Biochemist: The target is the copper resistance protein CopC from an Oxalobacteraceae bacterium: MNYFSFKRIFTIAAATLLASLAQLSWAHAVLQKSSPASNAVLSAAPKEIRTAFNEALEAAFSTITVSDDIGKMVATAKSNVDPADPKAMSLALPPMTAGRYHVKWTAVTVDGHRTHGTYTFSVRK

The starting nanobody, numbered sequentially along its chain, is: QVQLQESGGGLVQAGGSLRLSCAKSGRTGLLKATGWFRQAPGKEREFVAAIQWEGGSTNYADSVKGRFTILRDKGMNTAYLQMNSLEPEDTAVYYCAATLDDDIPDGDEIFWGQGTQVTVSS

Structure prediction before any mutation:
Amino acid sequence: MNYFSFKRIFTIAAATLLASLAQLSWAHAVLQKSSPASNAVLSAAPKEIRTAFNEALEAAFSTITVSDDIGKMVATAKSNVDPADPKAMSLALPPMTAGRYHVKWTAVTVDGHRTHGTYTFSVRK
Amino acid sequence: QVQLQESGGGLVQAGGSLRLSCAKSGRTGLLKATGWFRQAPGKEREFVAAIQWEGGSTNYADSVKGRFTILRDKGMNTAYLQMNSLEPEDTAVYYCAATLDDDIPDGDEIFWGQGTQVTVSS
């Protein structure tokens, strides 16, 4: 066994352990990533909102909504928790004009803890 | 204020059945989703089943699939959890949970019942 192979095995094991410990210490869903990202300024209108969380979500109580700057709801479709990846939730978007948009998310974990948040993105002319 | 009135808990032998109910009363507003969570002694609360009010879509925890059925009666503002083939591991306090469909900020708040004990003896 060469030095590089042992080092990679140790690094992978340590990262896996740390991820497991972090998962055990979190009782609430925390937004980890979004597409579009918070405060993004996009040259083309996005076709969906996709969010990723640290915990599995319960689909019936978890939601994403989008509104414009005057508070008008943009999407009429329902958001969905991905059945193949229950840490991910998405919302299909209609064609959107240039402007600023507000994303509101509510995440309910499978143990019933609720978190929520908001962020914005913009579509450039 | 929304209130959730739970009933139907009790003691039952393994293999038996119980039917829980959860009726919404109080402030006006349409139900968006209703579901059940449970908590056994010394364990974290866990999801059991939920139903989306308008479409009737259901979701179940793996541990109860095929044994439990969630139903709603929109006219009565009531959800039911039919629990069949009960096992001692189903022993827990069962909590009804609901959200409302409204336009107010934080309208996705979860309202909780007080819980009803289900005890499954061997």
């Amino acid at each position: 066994m060469n030095y590089f192979s042992f080092k990679r095995i140790f690094t992978i094991a340590a990262a896996t352990l740390l991820a497991s410990l972090a998962q055990l210490s979190w009782a609430h869903a925390v937004l980890q990533k979004s597409s579009p990202a918070s405060n993004a300024v996009l040259s083309a209108a996005p076709k969906e909102i996709r969010t990723a969380f640290n915990e599995a979500l319960e689909a019936a109580f978890s939601t994403i909504t989008v509104s414009d700057d005057i508070g008008k709801m943009v999407a009429t479709a329902k958001s969905n928790v991905d059945p193949a990846d229950p840490k991910a939730m998405s919302l299909a978007l209609p064609p959107m004009t240039a402007g600023r948009y507000h994303v509101k998310w509510t995440a309910v974990t499978v143990d019933g803890h609720r978190t929520h948040g908001t962020y914005t993105f913009s579509v450039r002319k | 204020q929304v209130q959730l009135q739970e009933s139907g808990g009790g003691l039952v032998q393994a293999g038996g059945s119980l039917r829980l109910s959860c009726a919404k009363s109080g402030r006006t507003g349409l139900l968006k989703a209703t579901g059940w969570f449970r908590q056994a002694p010394g364990k974290e609360r866990e999801f059991v089943a939920a139903i989306q009010w308008e479409g009737g879509s259901t979701n179940y925890a793996d541990s109860v699939k095929g044994r439990f059925t969630i139903l709603r009666d929109k006219g009565m503002n009531t959800a039911y959890l039919q629990m069949n083939s009960l096992e001692p591991e189903d022993t827990a306090v069962y909590y009804c949970a609901a959200t409302l469909d409204d336009d107010i900020p934080d309208g996705d708040e979860i309202f909780w019942g007080q819980g009803t004990q289900v005890t499954v003896s061997s």

Structural biologist: All structures and binding outcomes here are predicted, not measured.

Biochemist: Gain, loss or no change from G107A?

Structural biologist: A predicted loss, so the starting design remains the current lead. Neither glycine nor alanine at this CDR3 position keeps a contact with CopC, but the binder's framework Arg45 loses its hydrogen bond to the backbone of target Asp111. Glycine may allow a loop shape that alanine disfavors.

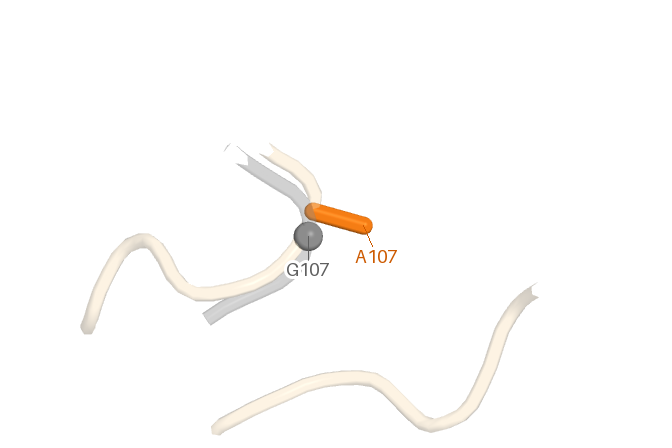
G107A is shown with no target residue near enough to draw; in close-ups, old side chains are gray, new ones orange and target residues blue. The close-ups each come from a single predicted structure, whose polar contacts are dashed; the text goes by what most predictions agree on, which may be fewer bonds.

Biochemist: Is binding enhanced by the D106Q variant?

Structural biologist: No, it is predicted to be essentially unaltered. Asp106 in CDR3 only grazes target Arg114, and glutamine makes no lasting contact, so there seems little to lose. Aspartate stays.

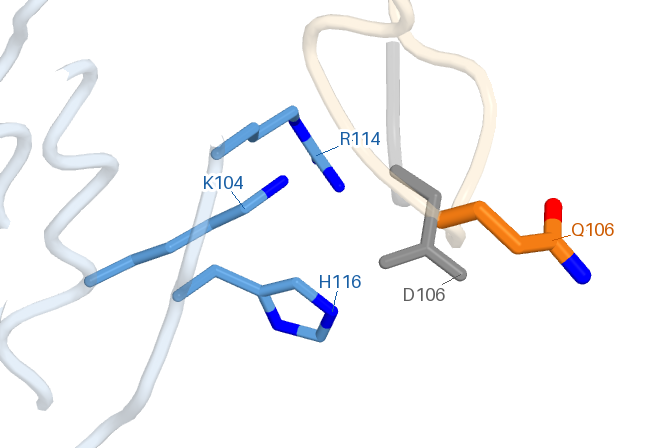
D106Q is shown with target Lys104, Arg114 and His116.

Biochemist: What is the verdict on Q52R: tighter, looser or the same?

Structural biologist: Tighter, by prediction, and this becomes the current lead. Gln52 in CDR2 only brushes target Ala59, Ala60 and Lys78. Arginine rests against Ala60 and hydrogen-bonds to the backbone of Ala59 and Ser79. Its length and multiple donors probably help it reach those carbonyls.

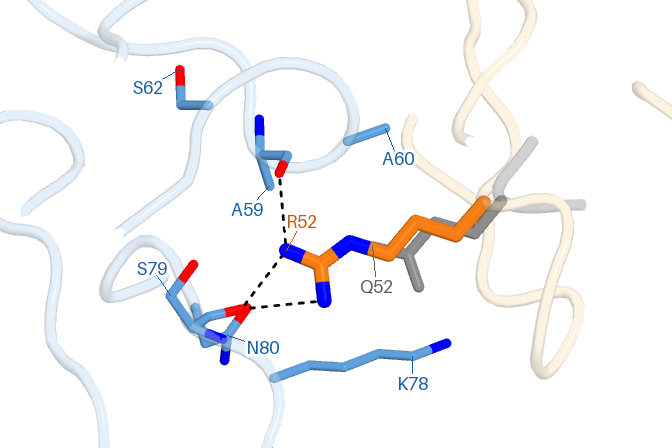
Q52R is shown with target Ala59, Ala60, Lys78 and Ser79.

Biochemist: Does G35M make this a better or a worse binder?

Structural biologist: A far worse one, the prediction says. Gly35 in CDR1 lies just within reach of target Phe61, and with methionine no reliable complex emerges. There may be no room for a long side chain.

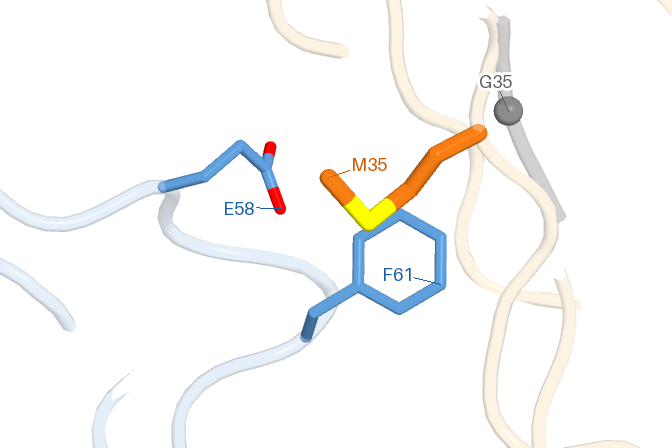
G35M is overlaid on the earlier pose, beside target Glu58 and Phe61.

Biochemist: Does N59W leave binding unchanged?

Structural biologist: No, predicted binding goes up, and the change joins Q52R in the current lead. Asn59 in CDR2 hydrogen-bonds to target Glu58, whereas tryptophan lies against target Ala59 and Ala60. Covering these small nonpolar residues with a broad ring apparently outweighs the lost bond.

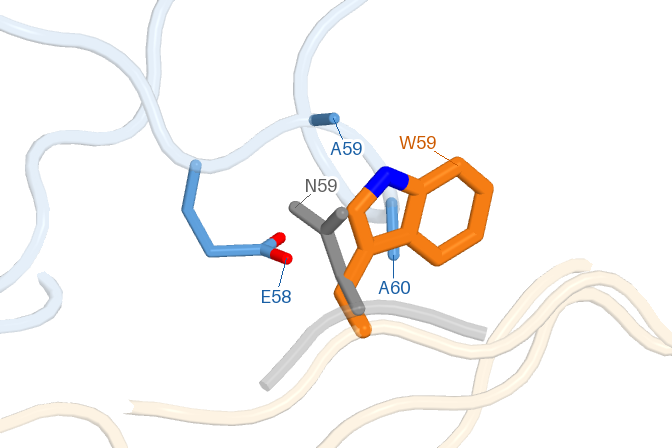
N59W is shown with target Glu58, Ala59 and Ala60.

Biochemist: Does E109Y bring a gain, a loss or no change?

Structural biologist: A large predicted loss. Glu109 in CDR3 has only marginal contact with target Arg114, yet the tyrosine variant cannot be placed with confidence. Lost charge attraction or added bulk could matter, but the contacts do not settle it.

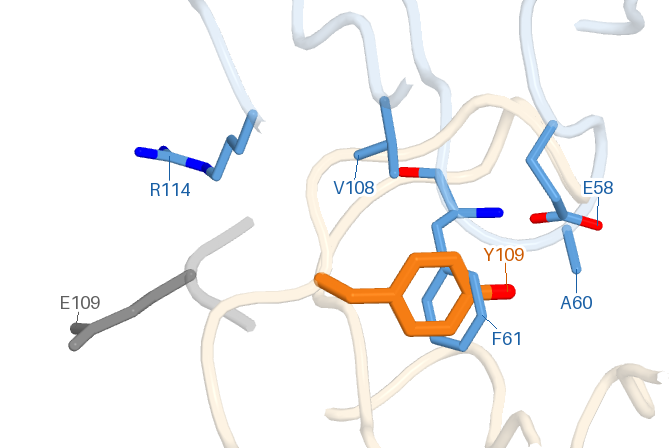
E109Y is overlaid on the earlier pose, near target Phe61, Val108 and Arg114.

Biochemist: Does I110A enhance binding?

Structural biologist: No, predicted binding is greatly diminished. Ile110 in CDR3 sits against target Val108 and Arg114, and alanine leaves no convincing binding mode. A methyl group is probably too small to fill that space.

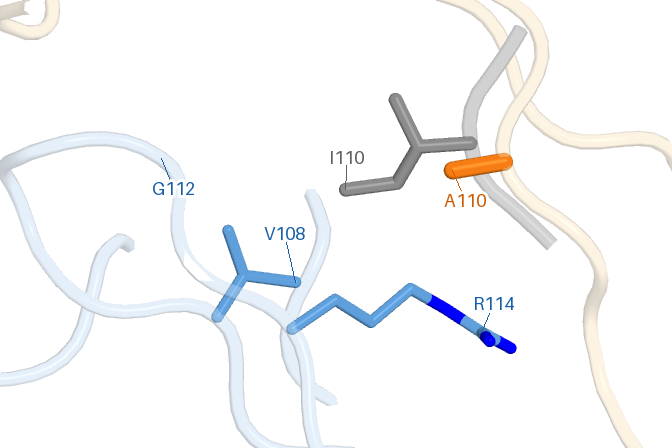
I110A is shown with target Val108, Gly112 and Arg114.

Biochemist: Tighter, looser or the same with G29K/T99I/I104G?

Structural biologist: Tighter in the model, and all three enter the current lead. Position 29 in CDR1 has no stable contact either way. In CDR3, Ile99 meets target Phe61 as threonine does, but is more hydrophobic. Gly104 gains a backbone hydrogen bond to target Lys104, where isoleucine holds no contact.

The binder's Asp102 also gains a backbone bond to target Lys104, and its Asp106 to target Arg114 and His116, while its Phe37 loses contact with Phe61. The loop may settle better against the target's strands, but no single change can take the credit.

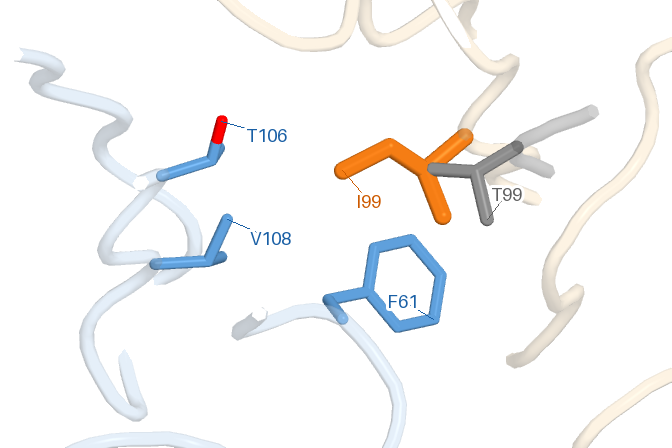
T99I is shown with target Phe61, Thr106 and Val108.

Biochemist: Is the binder better or worse with D106N?

Structural biologist: Neither; it is predicted to stay comparable, and aspartate is retained. Both residues make the same backbone hydrogen bonds from CDR3 to target Arg114 and His116, suggesting that the charge here matters little.

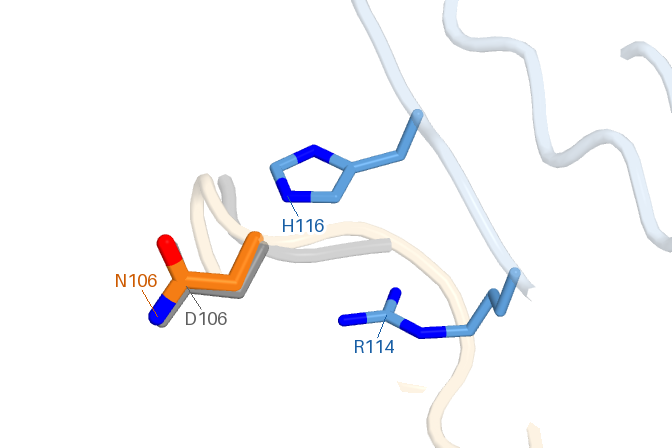
D106N is shown with target Arg114 and His116.

Biochemist: Is binding unchanged by A33Y/W59E/D108S?

Structural biologist: No, predicted binding falls sharply. In CDR1, Tyr33 keeps alanine's contacts with target Ala60 and Phe61, adding packing and a hydrogen bond with Lys78. In CDR2, Glu59 gives up tryptophan's packing and puts a negative charge near target Glu58. In CDR3, Ser108 keeps the backbone bond to target Arg114 but loses aspartate's contacts with Thr63 and Thr106.

Elsewhere, the binder's Phe47, Ala50 and Arg52 lose contacts, while its Phe37, Asp103 and Asp106 gain some. Repulsion and lost hydrogen bonds are plausible causes, but the changes cannot be separated, and none is kept.

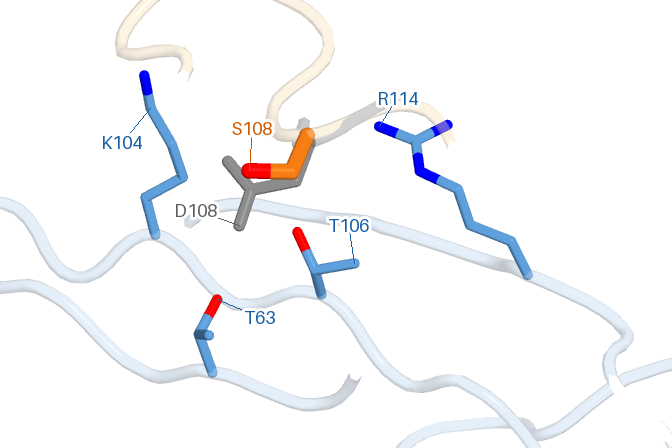
D108S is shown with target Thr63, Lys104, Thr106 and Arg114.

Biochemist: Gain, loss or no change from A50L?

Structural biologist: A large computed loss. Ala50 in CDR2 nestles against target Phe61, and the leucine variant has no dependable docking. The larger side chain probably crowds that ring.

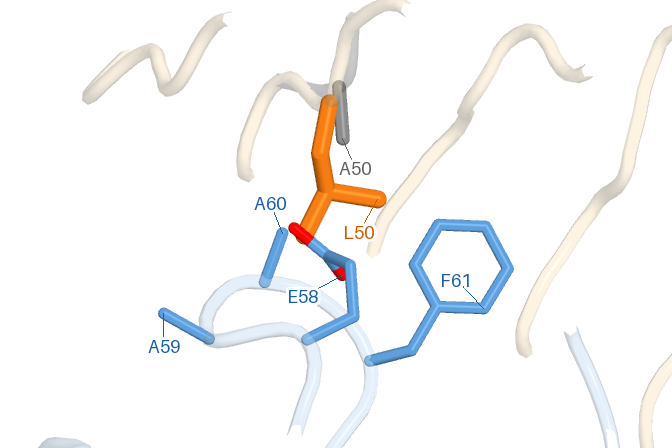
A50L is overlaid on the earlier pose, beside target Glu58, Ala60 and Phe61.

Biochemist: Is binding enhanced by A98Y?

Structural biologist: No, it is essentially unaltered in the model, so alanine stays. Either residue at this CDR3 position only skims target Phe61, so the added ring seems to find nothing useful.

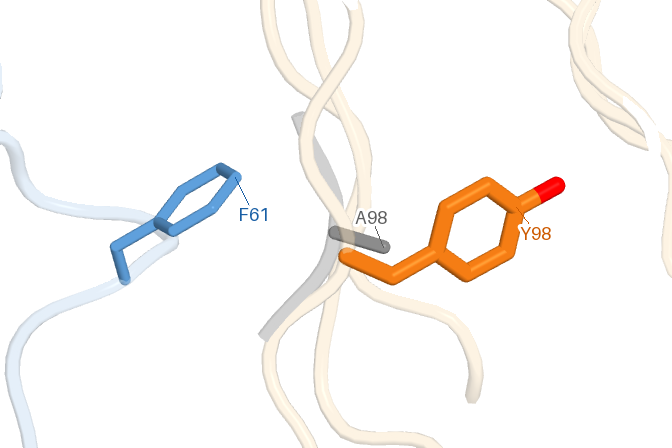
A98Y is shown with target Phe61.

Biochemist: What is your verdict on G35I/A50R/A98I: tighter, looser or the same?

Structural biologist: Far looser, by prediction, with no trustworthy complex. These changes, one in each CDR, enlarge small residues that touch or border target Phe61. Crowding would fit the results for G35M and A50L, though this variant isolates no culprit.

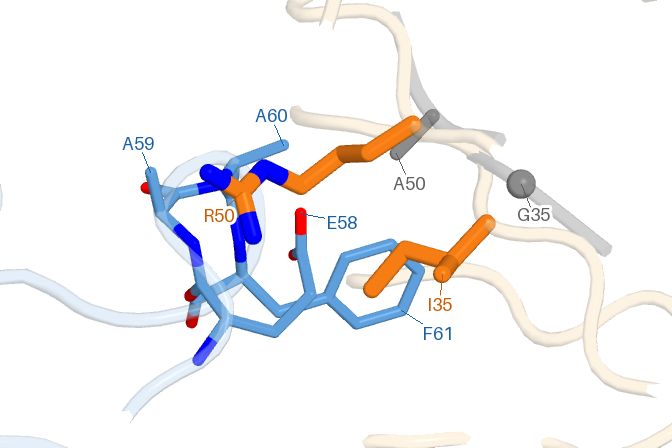
G35I/A50R is overlaid on the earlier pose, beside target Glu58, Ala59, Ala60 and Phe61.

Biochemist: Does W59L give a better or a worse binder?

Structural biologist: A much worse one is predicted. Tryptophan in CDR2 covers target Ala59 and Ala60, while leucine yields no clear placement. Hydrophobicity alone seems insufficient, and a branched side chain may fit this surface poorly.

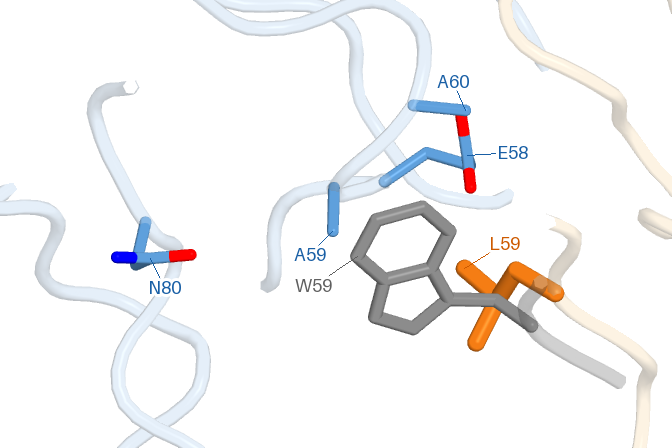
W59L is shown with target Glu58, Ala59, Ala60 and Asn80.

Biochemist: Does I99L leave binding unchanged?

Structural biologist: Yes, predicted binding is about the same. Leucine preserves the CDR3 contact with target Phe61, so either aliphatic shape seems acceptable. The binder's Phe37 also meets Phe61, and its Asp106 leans on target His116, without evident benefit. The current lead keeps isoleucine.

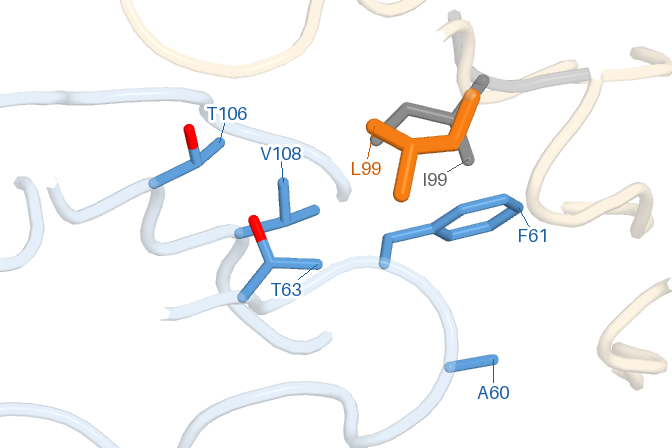
I99L is shown with target Phe61, Thr63, Thr106 and Val108.

Biochemist: Is W59H a gain, a loss or no change?

Structural biologist: No appreciable change is predicted, and tryptophan stays. Histidine covers the same target residues, Ala59 and Ala60. Since asparagine does less well at this CDR2 position and leucine far worse, a flat aromatic ring may be what counts.

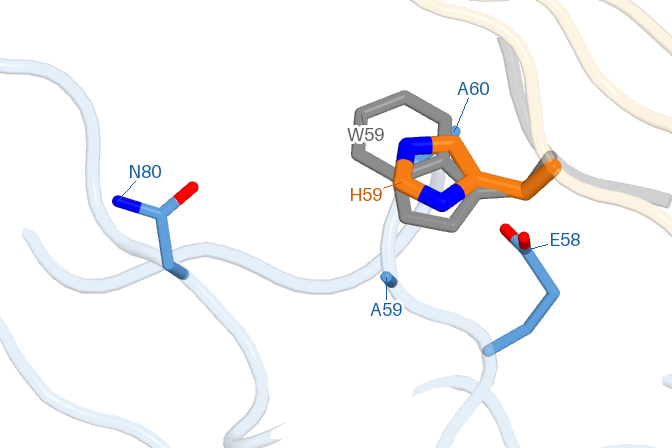
W59H is shown with target Glu58, Ala59, Ala60 and Asn80.

Biochemist: Does the I110E variant enhance binding?

Structural biologist: No, modelled binding is severely diminished, with no credible bound arrangement. In the current lead, Ile110 in CDR3 presses against target Phe61 and Arg114. Glutamate could in principle pair with that arginine, but this result and I110A suggest a need for nonpolar bulk.

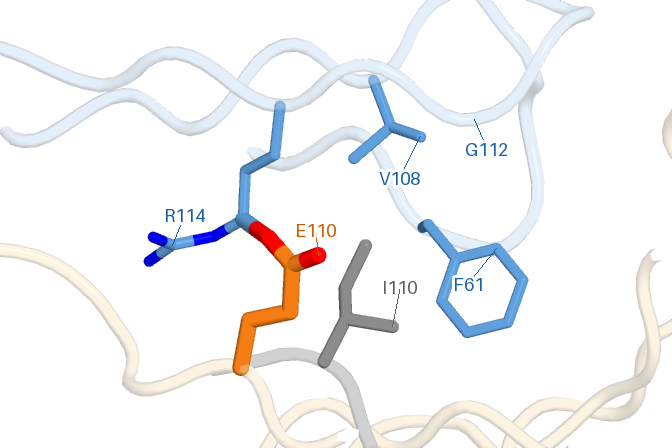
I110E is shown with target Phe61, Val108, Gly112 and Arg114.

Biochemist: Which design comes out best overall?

Structural biologist: The one carrying G29K/Q52R/N59W/T99I/I104G. It is predicted to bind far better than the start, with moderate confidence in its interface: QVQLQESGGGLVQAGGSLRLSCAKSGRTKLLKATGWFRQAPGKEREFVAAIRWEGGSTWYADSVKGRFTILRDKGMNTAYLQMNSLEPEDTAVYYCAAILDDDGPDGDEIFWGQGTQVTVSS

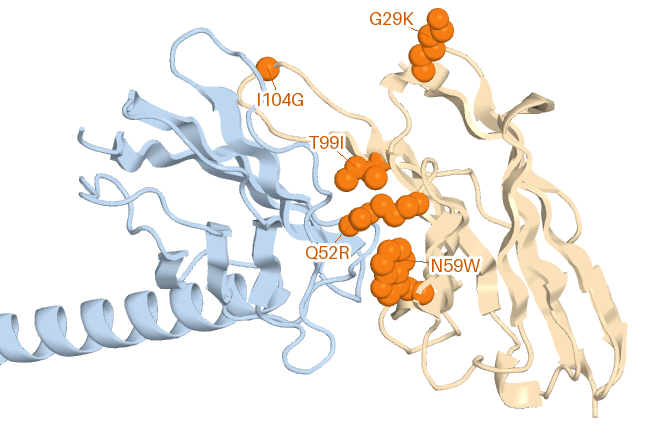
The whole complex is shown with CopC pale blue, the binder pale orange and side chains that differ from the start as orange spheres.

Biochemist: What does this target want from a binder?

Structural biologist: The predictions favor a close nonpolar fit around target Phe61, supplied by the binder's Ala33, Ala50, Ala97, Ile99 and Ile110, with leucine equally acceptable at 99. Over target Ala59 and Ala60, they favor an aromatic ring at binder position 59 and arginine at 52 to reach the backbone.

In CDR3, positions 102, 104, 106 and 108 make backbone hydrogen bonds with the target's strands, and Asp108 also bonds to target Thr63. The framework's Phe37, Arg45, Phe47 and Trp112 meet target Val110 through Gly112, though no variant probes them.

On the binder, the predictions argue against enlarging Gly35 or Ala50, shrinking or charging Ile110, and putting leucine at 59. They also favor keeping Gly107 and Glu109, even though these have little direct contact with CopC.